Fitting a minibinder to Retrotransposon Gag-like protein 8B

How do you cover a greasy patch of protein without stranding the polar groups around it? That is the problem at this site, where leucine, isoleucine and phenylalanine side chains lie among threonines and charged residues. Our target is Retrotransposon Gag-like protein 8B from Boreoeutheria, and our binder is a helical protein of 75 residues. Every structure and outcome here is a model's prediction, untested by experiment.

The target sequence: MEGRVQLMKALLARPLRPAARRWRNPIPFPETFDGDTDRLPEFIVQTSSYMFVDENTFSNDALKVTFLITRLTGPALQWVIPYIKKESPLLSDYRGFLAEMKRVFGWEEDEDF

The starting binder: SEDSLDVLLDLLRKQAKNSTKEEFVQGLIFLARAVLDLGEKAYIEKVIDLAEEVYKEDPEAAEEVIERIRERAAQ

Predicted structure:
């Protein structure tokens, strides 16, 4: 759709308002998670820290879970696809979604909380 | 990859029926950030398409949403 591409280019080319300097999350954008069990604790710390400092953006559980899913790749992404297709209640249950990730990718102990 | 982005589009489309405008816009911003993080800039058109689909009866709202996506994704 040529008209949409041109609209997008025009919108992307527009100057940002200088006086509306946006707040930036000081926590680095979380790295992706591909299902490597050894990396799951780091993924949880990175994503939870990123969300914690920006409560206005992460205002409900569905948004938190959506954000987590944007950071999944490979086997971790493949794992979540059935939940999306079935419209699982876990997609709007942040703590439940994390618990399921921990169960599936091998984090059995809850000592760091 | 494009497969992960298609999964995210499907998620957002399904959630749109249960989301406020602000919640849906935030989800689109997450997708736009992921698109840029993965280097899939051509996929931005699909993000815009979804916004236009959801707000098809309110073109002014769609334009506002697209502008917010551009501003946040450029950060």
């Amino acid at each position: 759709m040529e008209g949409r591409v041109q609209l997008m280019k025009a919108l992307l080319a527009r100057p940002l308002r200088p006086a509306a300097r946006r707040w930036r999350n000081p926590i680095p954008f979380p790295e992706t998670f591909d299902g490597d069990t050894d990396r799951l604790p780091e993924f949880i710390v990175q994503t939870s820290s990123y969300m914690f400092v920006d409560e206005n953006t992460f205002s409900n559980d569905a948004l938190k879970v959506t954000f987590l899913i944007t950071r999944l790749t490979g086997p971790a992404l493949q794992w979540v696809i059935p939940y999306i297709k079935k419209e699982s209640p876990l997609l709007s249950d942040y703590r439940g979604f994390l618990a399921e990730m921990k169960r599936v990718f091998g984090w059995e102990e809850d000592e760091d909380f | 990859s494009e497969d992960s982005l298609d999964v995210l589009l499907d998620l957002l489309r399904k959630q749109a029926k249960n989301s406020t405008k602000e919640e849906f816009v935030q989800g689109l911003i997450f997708l736009a950030r992921a698109v840029l993080d993965l280097g899939e800039k051509a996929y931005i058109e699909k993000v815009i398409d979804l916004a236009e689909e959801v707000y098809k009866e309110d073109p002014e709202a769609a334009e506002e949403v697209i502008e917010r996506i551009r501003e946040r994704a450029a950060q």

On the binder's first helix, Val7, Leu8 and Leu11 cover a patch that includes target Ile69, Leu77, Ile81 and Ile84. On its second, Phe30 sits against target Phe58, Leu63 and Phe67, while Asp37 pairs with target Arg71. Each step modifies the best design so far, which I call the reference, and is judged against it.

Step 1. We begin with I48L and R70Q. Binder Ile48, on the third helix, has no stable target contact, and Arg70, on the fourth, only grazes target Leu12. Checked in silico, the pair looks like a wash, so the reference stays. The pose shifts, Leu48 meets target Met8, and Gln70 brushes target Leu11 and Leu12. These peripheral contacts seem to add little.

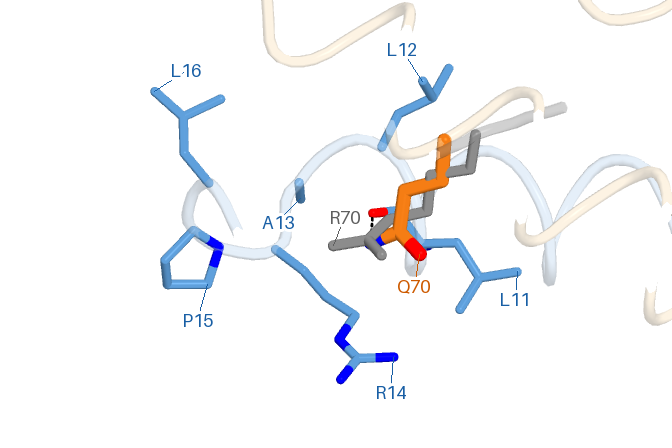
R70Q near target Leu11 and Leu12, with the old side chain gray, the new one orange and target residues blue. Here and below, any dashes link polar atoms that lie close in one sampled model; the text follows the consensus of the predictions, so the two can differ.

Step 2. L8S replaces a first-helix leucine that rests on target Ile69 and Thr70. Following this substitution, the target is predicted to be bound about as well as by the reference, which we keep. Serine hardly reaches either residue, while binder Pro59 picks up target Met1. Perhaps the leucine's packing is dispensable, or the distant contact compensates.

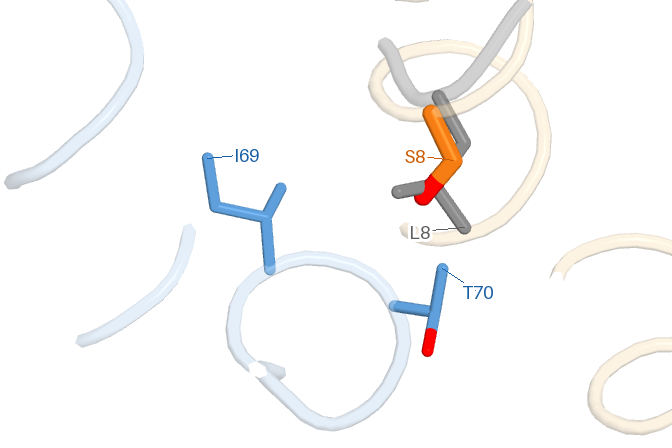
L8S beside target Ile69 and Thr70.

Step 3. The binder is changed by D37E and I48Q. Asp37 lies against target Phe29 and forms a salt bridge with Arg71; binder Ile48 has no regular partner. What follows for predicted binding is impairment. Glu37 keeps the bridge but loses Phe29 as the pose shifts, and Gln48 stays unengaged. The longer acid may fit poorly, though we cannot separate the two substitutions.

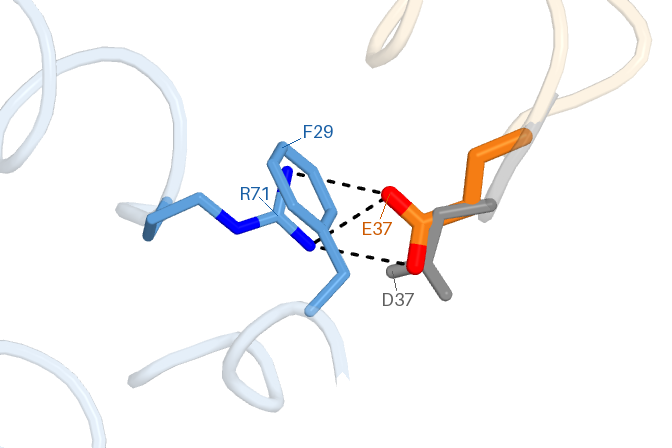
D37E with target Phe29 and Arg71.

Step 4. E23N alters a second-helix glutamate that hydrogen-bonds to target Asn60. The computed outcome for engagement of the target is a loss. Asn23 keeps that bond and adds contact with target Leu63, but binder Asp37 leaves target Phe29. The glutamate's reach or charge may matter beyond the hydrogen bond itself.

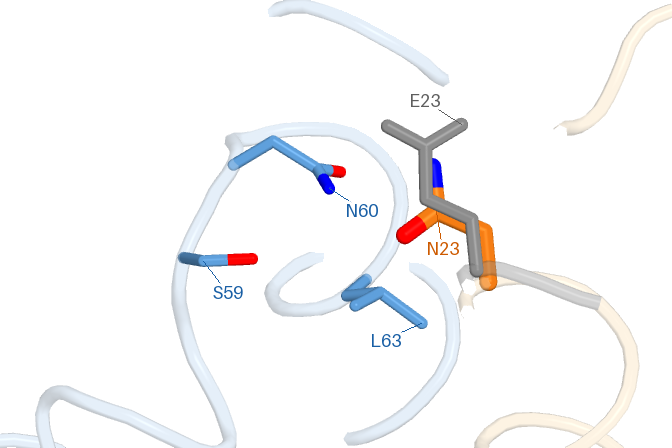
E23N near target Ser59, Asn60 and Leu63.

Step 5. D49E lengthens a third-helix acid with no lasting hold on the target. The way I read the prediction, this is a non-event for binding, and we keep aspartate. Glutamate finds no steady partner either, which probably explains the indifference.

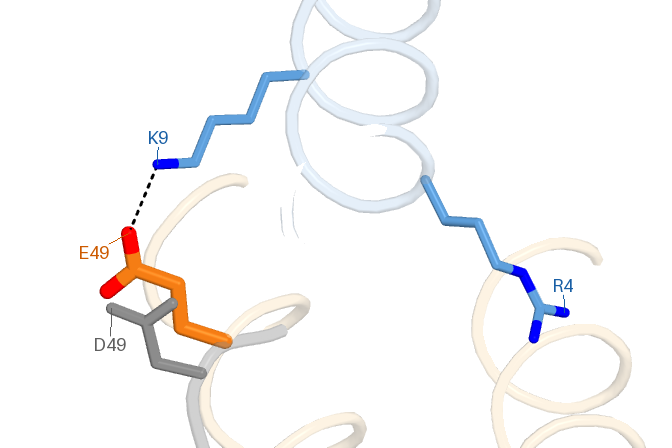
D49E with target Arg4 and Lys9.

Step 6. V7I enlarges the first-helix valine lying against target Leu77 and Ile81. Checked in silico, it comes out about even and is not carried forward. Isoleucine touches the same residues, so its extra carbon apparently buys no useful burial.

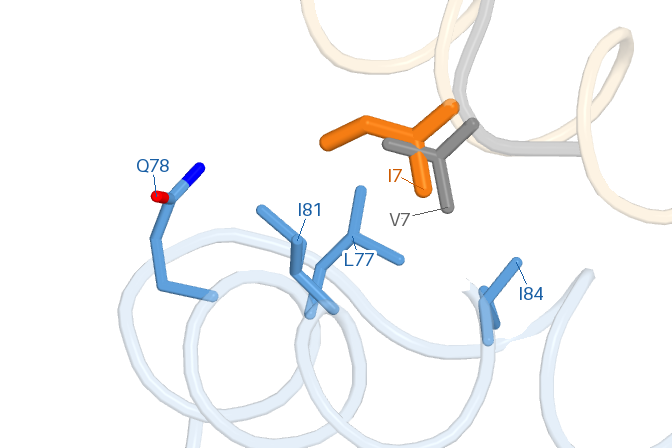
V7I among target Leu77, Gln78, Ile81 and Ile84.

Step 7. S4E puts an acid early in the first helix, where serine touches target Leu77. Afterward, the target is expected to be held about as well as before, and the reference stands. In a shifted pose, Glu4 also reaches target Ile81, and binder Lys14 forms a salt bridge with target Glu87. However, binder Leu11 leaves target Thr66 and Ile69, so gains and losses plausibly cancel.

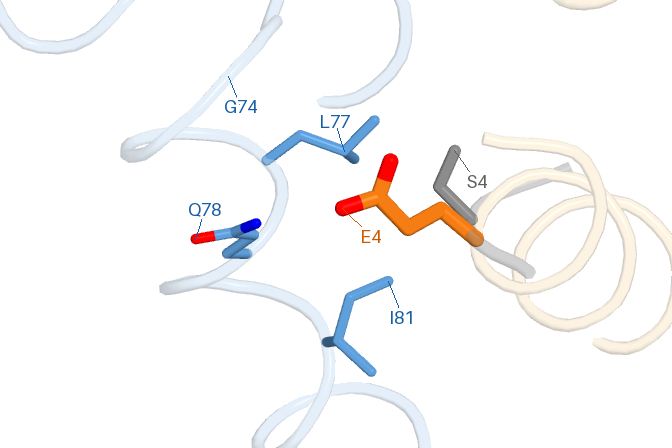
S4E near target Leu77, Gln78 and Ile81, with the old binder laid onto the new pose.

Step 8. Q75A changes the binder's last residue, which only skims target Arg22 and Arg24. What follows in the model is no net effect on binding, so glutamine stays. Alanine still skims Arg24, and binder Ala74 meets target Leu16. This tail probably contributes little.

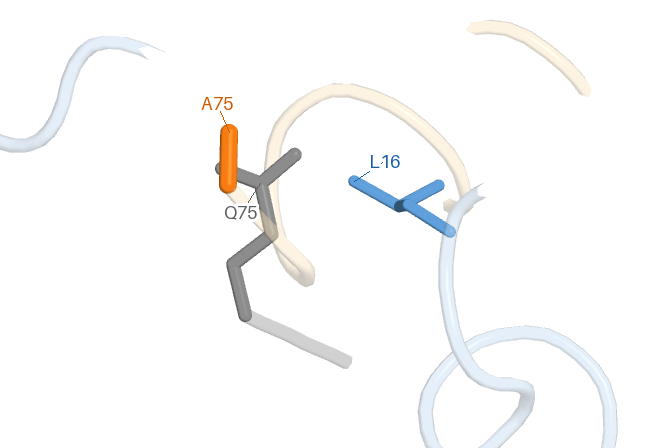
Q75A and target Leu16, with the old binder overlaid on the new pose.

Step 9. I44V trims a third-helix isoleucine that makes no consistent target contact. The predicted outcome for engagement is a loss. Valine makes none either, yet the pose moves and binder Asp37 loses target Phe29. Ile44 may support the binder's own helix packing, though the contacts cannot establish that.

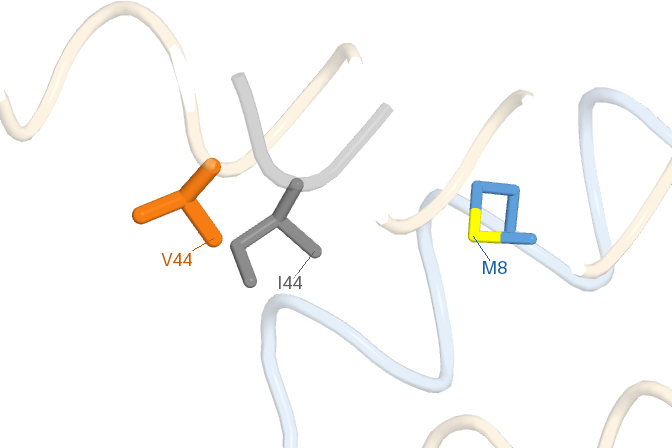
I44V with target Met8.

Step 10. D10L makes a first-helix position hydrophobic where aspartate scarcely reaches target Ile84. As I see it, this is a loss for modelled binding. Leu10 does settle onto Ile84, and binder Lys14 gains contacts with target Ile84, Lys85 and Glu87. But binder Arg33 loses its hydrogen bond to target Tyr50, and binder Asp37 leaves target Phe29. One helix may be gaining at the other's expense.

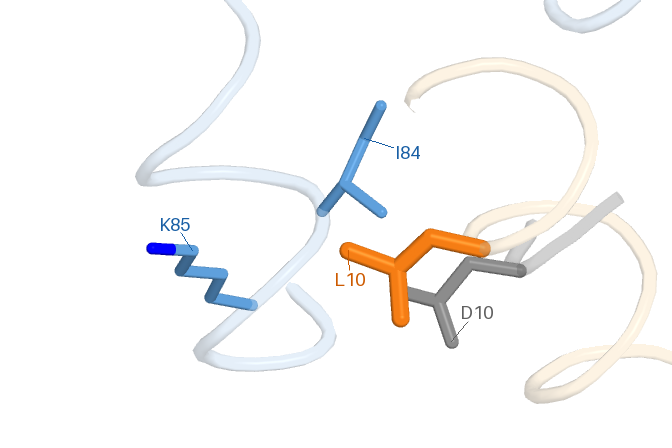
D10L beside target Ile84 and Lys85.

Step 11. Q15Y replaces the first-helix glutamine that hydrogen-bonds to target Thr66. Checked computationally, it looks like a wash, and we keep glutamine. The ring lies on target Ala62 and Leu63, while the pose shifts and binder Leu8 leaves target Ile69 and Thr70. New packing seems merely to repay what is given up.

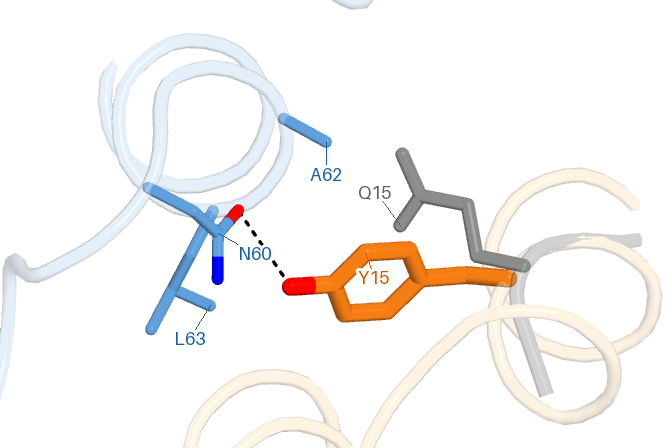
Q15Y near target Asn60, Ala62 and Leu63, with the old binder laid onto the new pose.

Step 12. F30Y adds a hydroxyl to the second-helix ring nestled among target Thr57, Phe58, Leu63 and Phe67. Following this, the target is predicted to be bound worse than by the reference. Tyrosine hydrogen-bonds to target Asp54 and reaches Phe29 and Tyr50, but loses Leu63. The new bond may not repay the cost of stripping water from polar groups and reseating the ring.

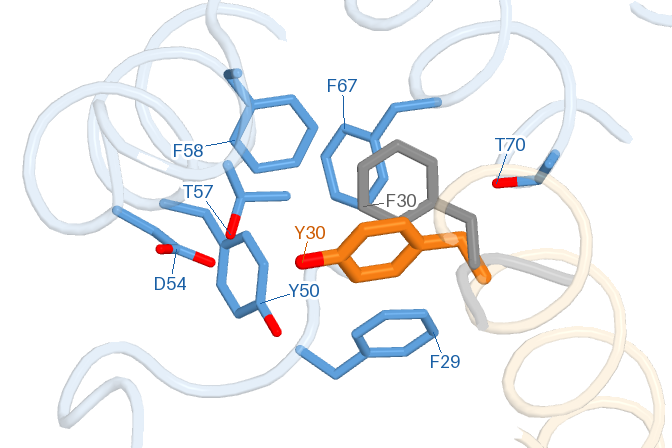
F30Y among target Phe29, Tyr50, Asp54, Phe58 and Phe67.

Step 13. The binder is changed by V7D, putting a charge where valine touches target Leu77 and Ile81. What follows for predicted binding is enhancement, and this becomes the reference. Asp7 keeps Ile81, binder Ser4 gains a hydrogen bond to target Gln78, and binder Lys14 bridges to target Glu87, although binder Leu8 and Leu11 lose some packing. An acid may suit this edge, near target Lys85. The Lys14 bridge alone is an unlikely explanation, since it also appears in steps that bring no gain.

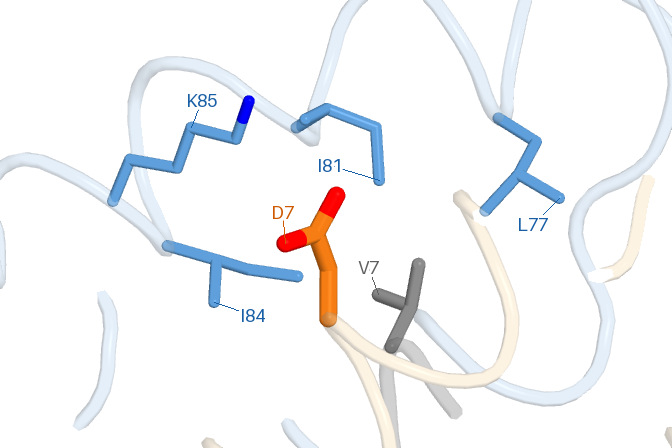
V7D near target Leu77, Ile81, Ile84 and Lys85.

Step 14. K14R exchanges the first-helix lysine now paired with target Glu87. The computed outcome for engagement is essentially no change, so lysine stays. Arginine still touches Glu87 but trades the salt bridge for a hydrogen bond to the backbone of target Ile84, apparently an even exchange.

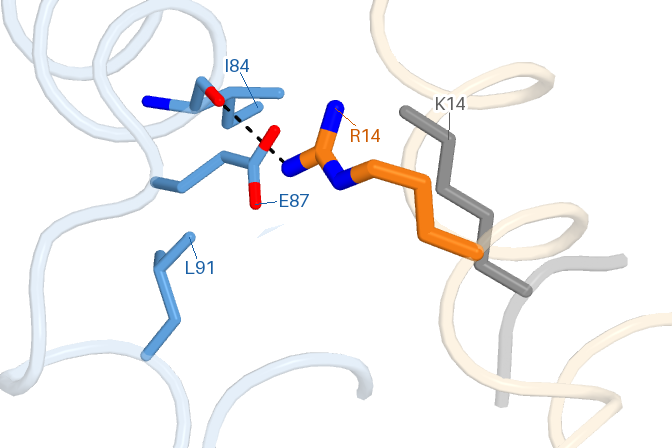
K14R with target Ile84, Glu87 and Leu91.

Step 15. E63F replaces a fourth-helix glutamate that, in this reference, rests on target Leu7 and Leu11 and pairs with target Arg14. To my eye, the prediction is a loss for binding. Phenylalanine merely grazes target Leu11, so the likely cost is a salt bridge and packing surrendered for almost nothing.

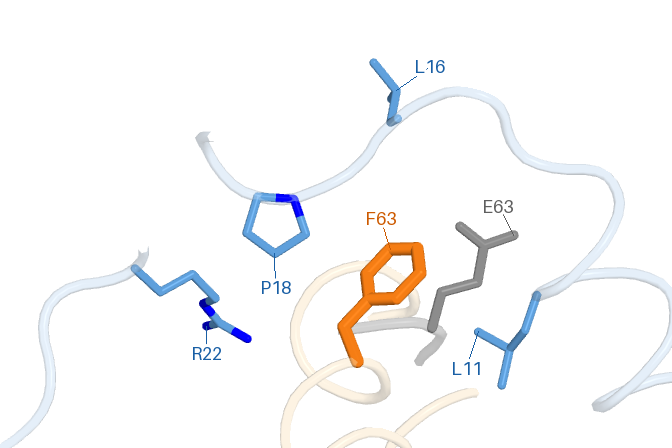
E63F near target Leu11, Leu16, Pro18 and Arg22, with the old binder overlaid on the new pose.

Step 16. S4D replaces the serine that now touches target Leu77 and hydrogen-bonds to Gln78. Checked in silico, it looks like a downgrade. Asp4 keeps both contacts and adds target Ile81, while binder Asp7 reaches target Lys85, so the contacts do not explain the loss. Glutamate is tolerated here alongside Val7; perhaps an acid is less welcome with Asp7 one turn away.

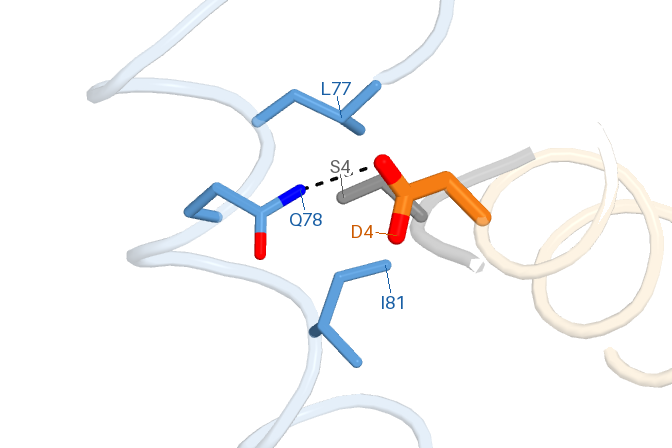
S4D beside target Leu77, Gln78 and Ile81.

Step 17. L31H and A34N both alter the second helix opposite target Thr70, which Leu31 grazes and Ala34 rests against. Following these substitutions, the target is predicted to be bound far worse than by the reference. The new residues keep those contacts, but binder Glu23, Asp37 and Leu38 lose packing against target Asn60, Thr32 and Thr73, respectively. Asparagine may crowd a close approach, or histidine may disturb the binder's core; neither is tested alone.

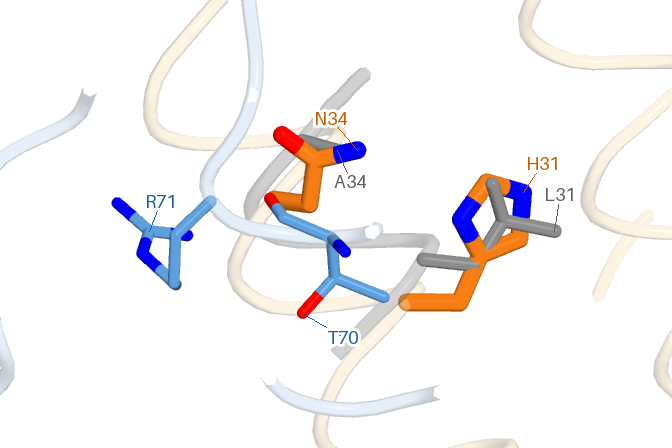
A34N and L31H with target Thr70 and Arg71.

Step 18. The binder is changed by S4D and F30W. Ser4 contacts target Leu77 and Gln78, while Phe30 now sits among target Phe29, Phe58, Leu63, Phe67 and Thr70. What follows for modelled binding is impairment. Those contacts survive and tryptophan adds target Thr57, but binder Glu23 and Gln26 lose packing against target Asn60 and Leu63, respectively. Since S4D is unfavorable alone, we cannot blame the larger ring, only say that it offers no rescue.

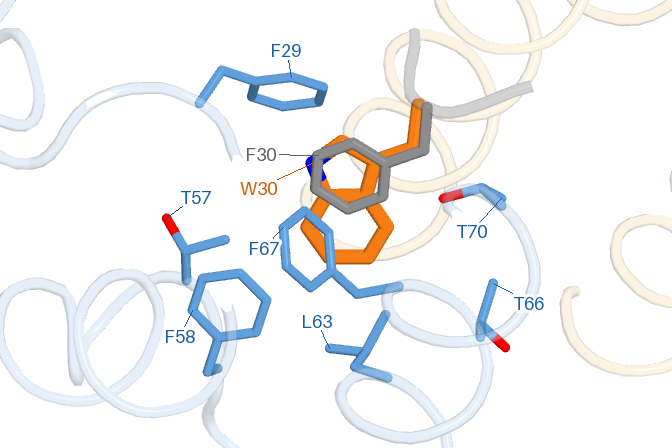
F30W among target Phe29, Thr57, Phe58, Leu63, Phe67 and Thr70.

Step 19. A34G removes the methyl group resting on target Thr70, and I69V shortens the binder's own Ile69, a fourth-helix residue without a stable target contact. The predicted outcome for engagement is an improvement, and both are carried forward. Gly34 lightly touches target Thr70 and Arg71. The pose shifts, bringing binder Asp7 onto target Lys85 and binder Leu8 back onto target Ile69, while binder Asp49 loses a salt bridge to target Arg4. Glycine may let the helices settle differently, but either substitution could be responsible.

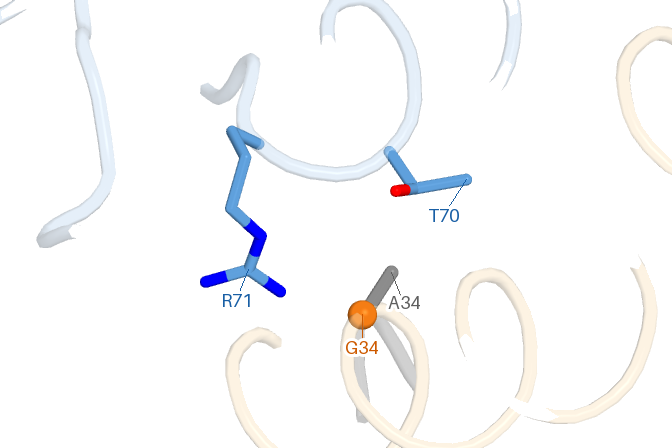
A34G beside target Thr70 and Arg71.

The best design overall thus carries V7D, A34G and I69V. It is predicted to bind far better than the starting design, and its interface is modelled with confidence.

Its sequence: SEDSLDDLLDLLRKQAKNSTKEEFVQGLIFLARGVLDLGEKAYIEKVIDLAEEVYKEDPEAAEEVIERVRERAAQ

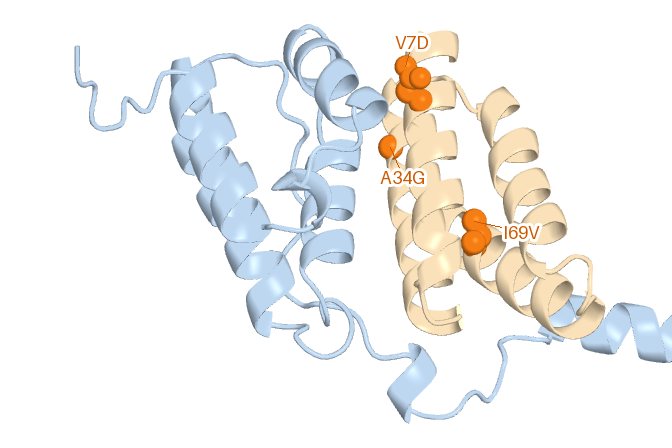
The whole final complex, with the target pale blue, the binder pale orange and side chains that differ from the start as orange spheres.

So what does this target want? The predictions favor an interface carried by two helices. On the binder's second helix, they favor phenylalanine at position 30, against target Phe29, Phe58, Leu63 and Phe67. Acids flank it, with binder Glu23 hydrogen-bonding to target Ser59 and Asn60, and binder Asp37 pairing with target Arg71. Position 34 appears to suit a very small residue, though that evidence comes only from paired substitutions.

On the first helix, they favor a hydrophobic strip with a polar border. Binder Leu8 and Leu11 cover target Ile69, Leu77 and Ile84, although serine is tolerated at position 8 in the starting design. Around them sit Ser4 facing target Gln78, Asp7 beside target Lys85, and lysine or arginine at position 14 facing target Glu87.

The predictions argue against a hydroxyl on the binder's Phe30, aspartate at position 4 alongside Asp7, leucine at 10, asparagine at 23, and histidine at 31 combined with asparagine at 34. They also favor leaving binder Ile44 and Glu63 alone. Across these models, a new contact is not enough by itself, so judge each substitution by how the whole binder sits afterward.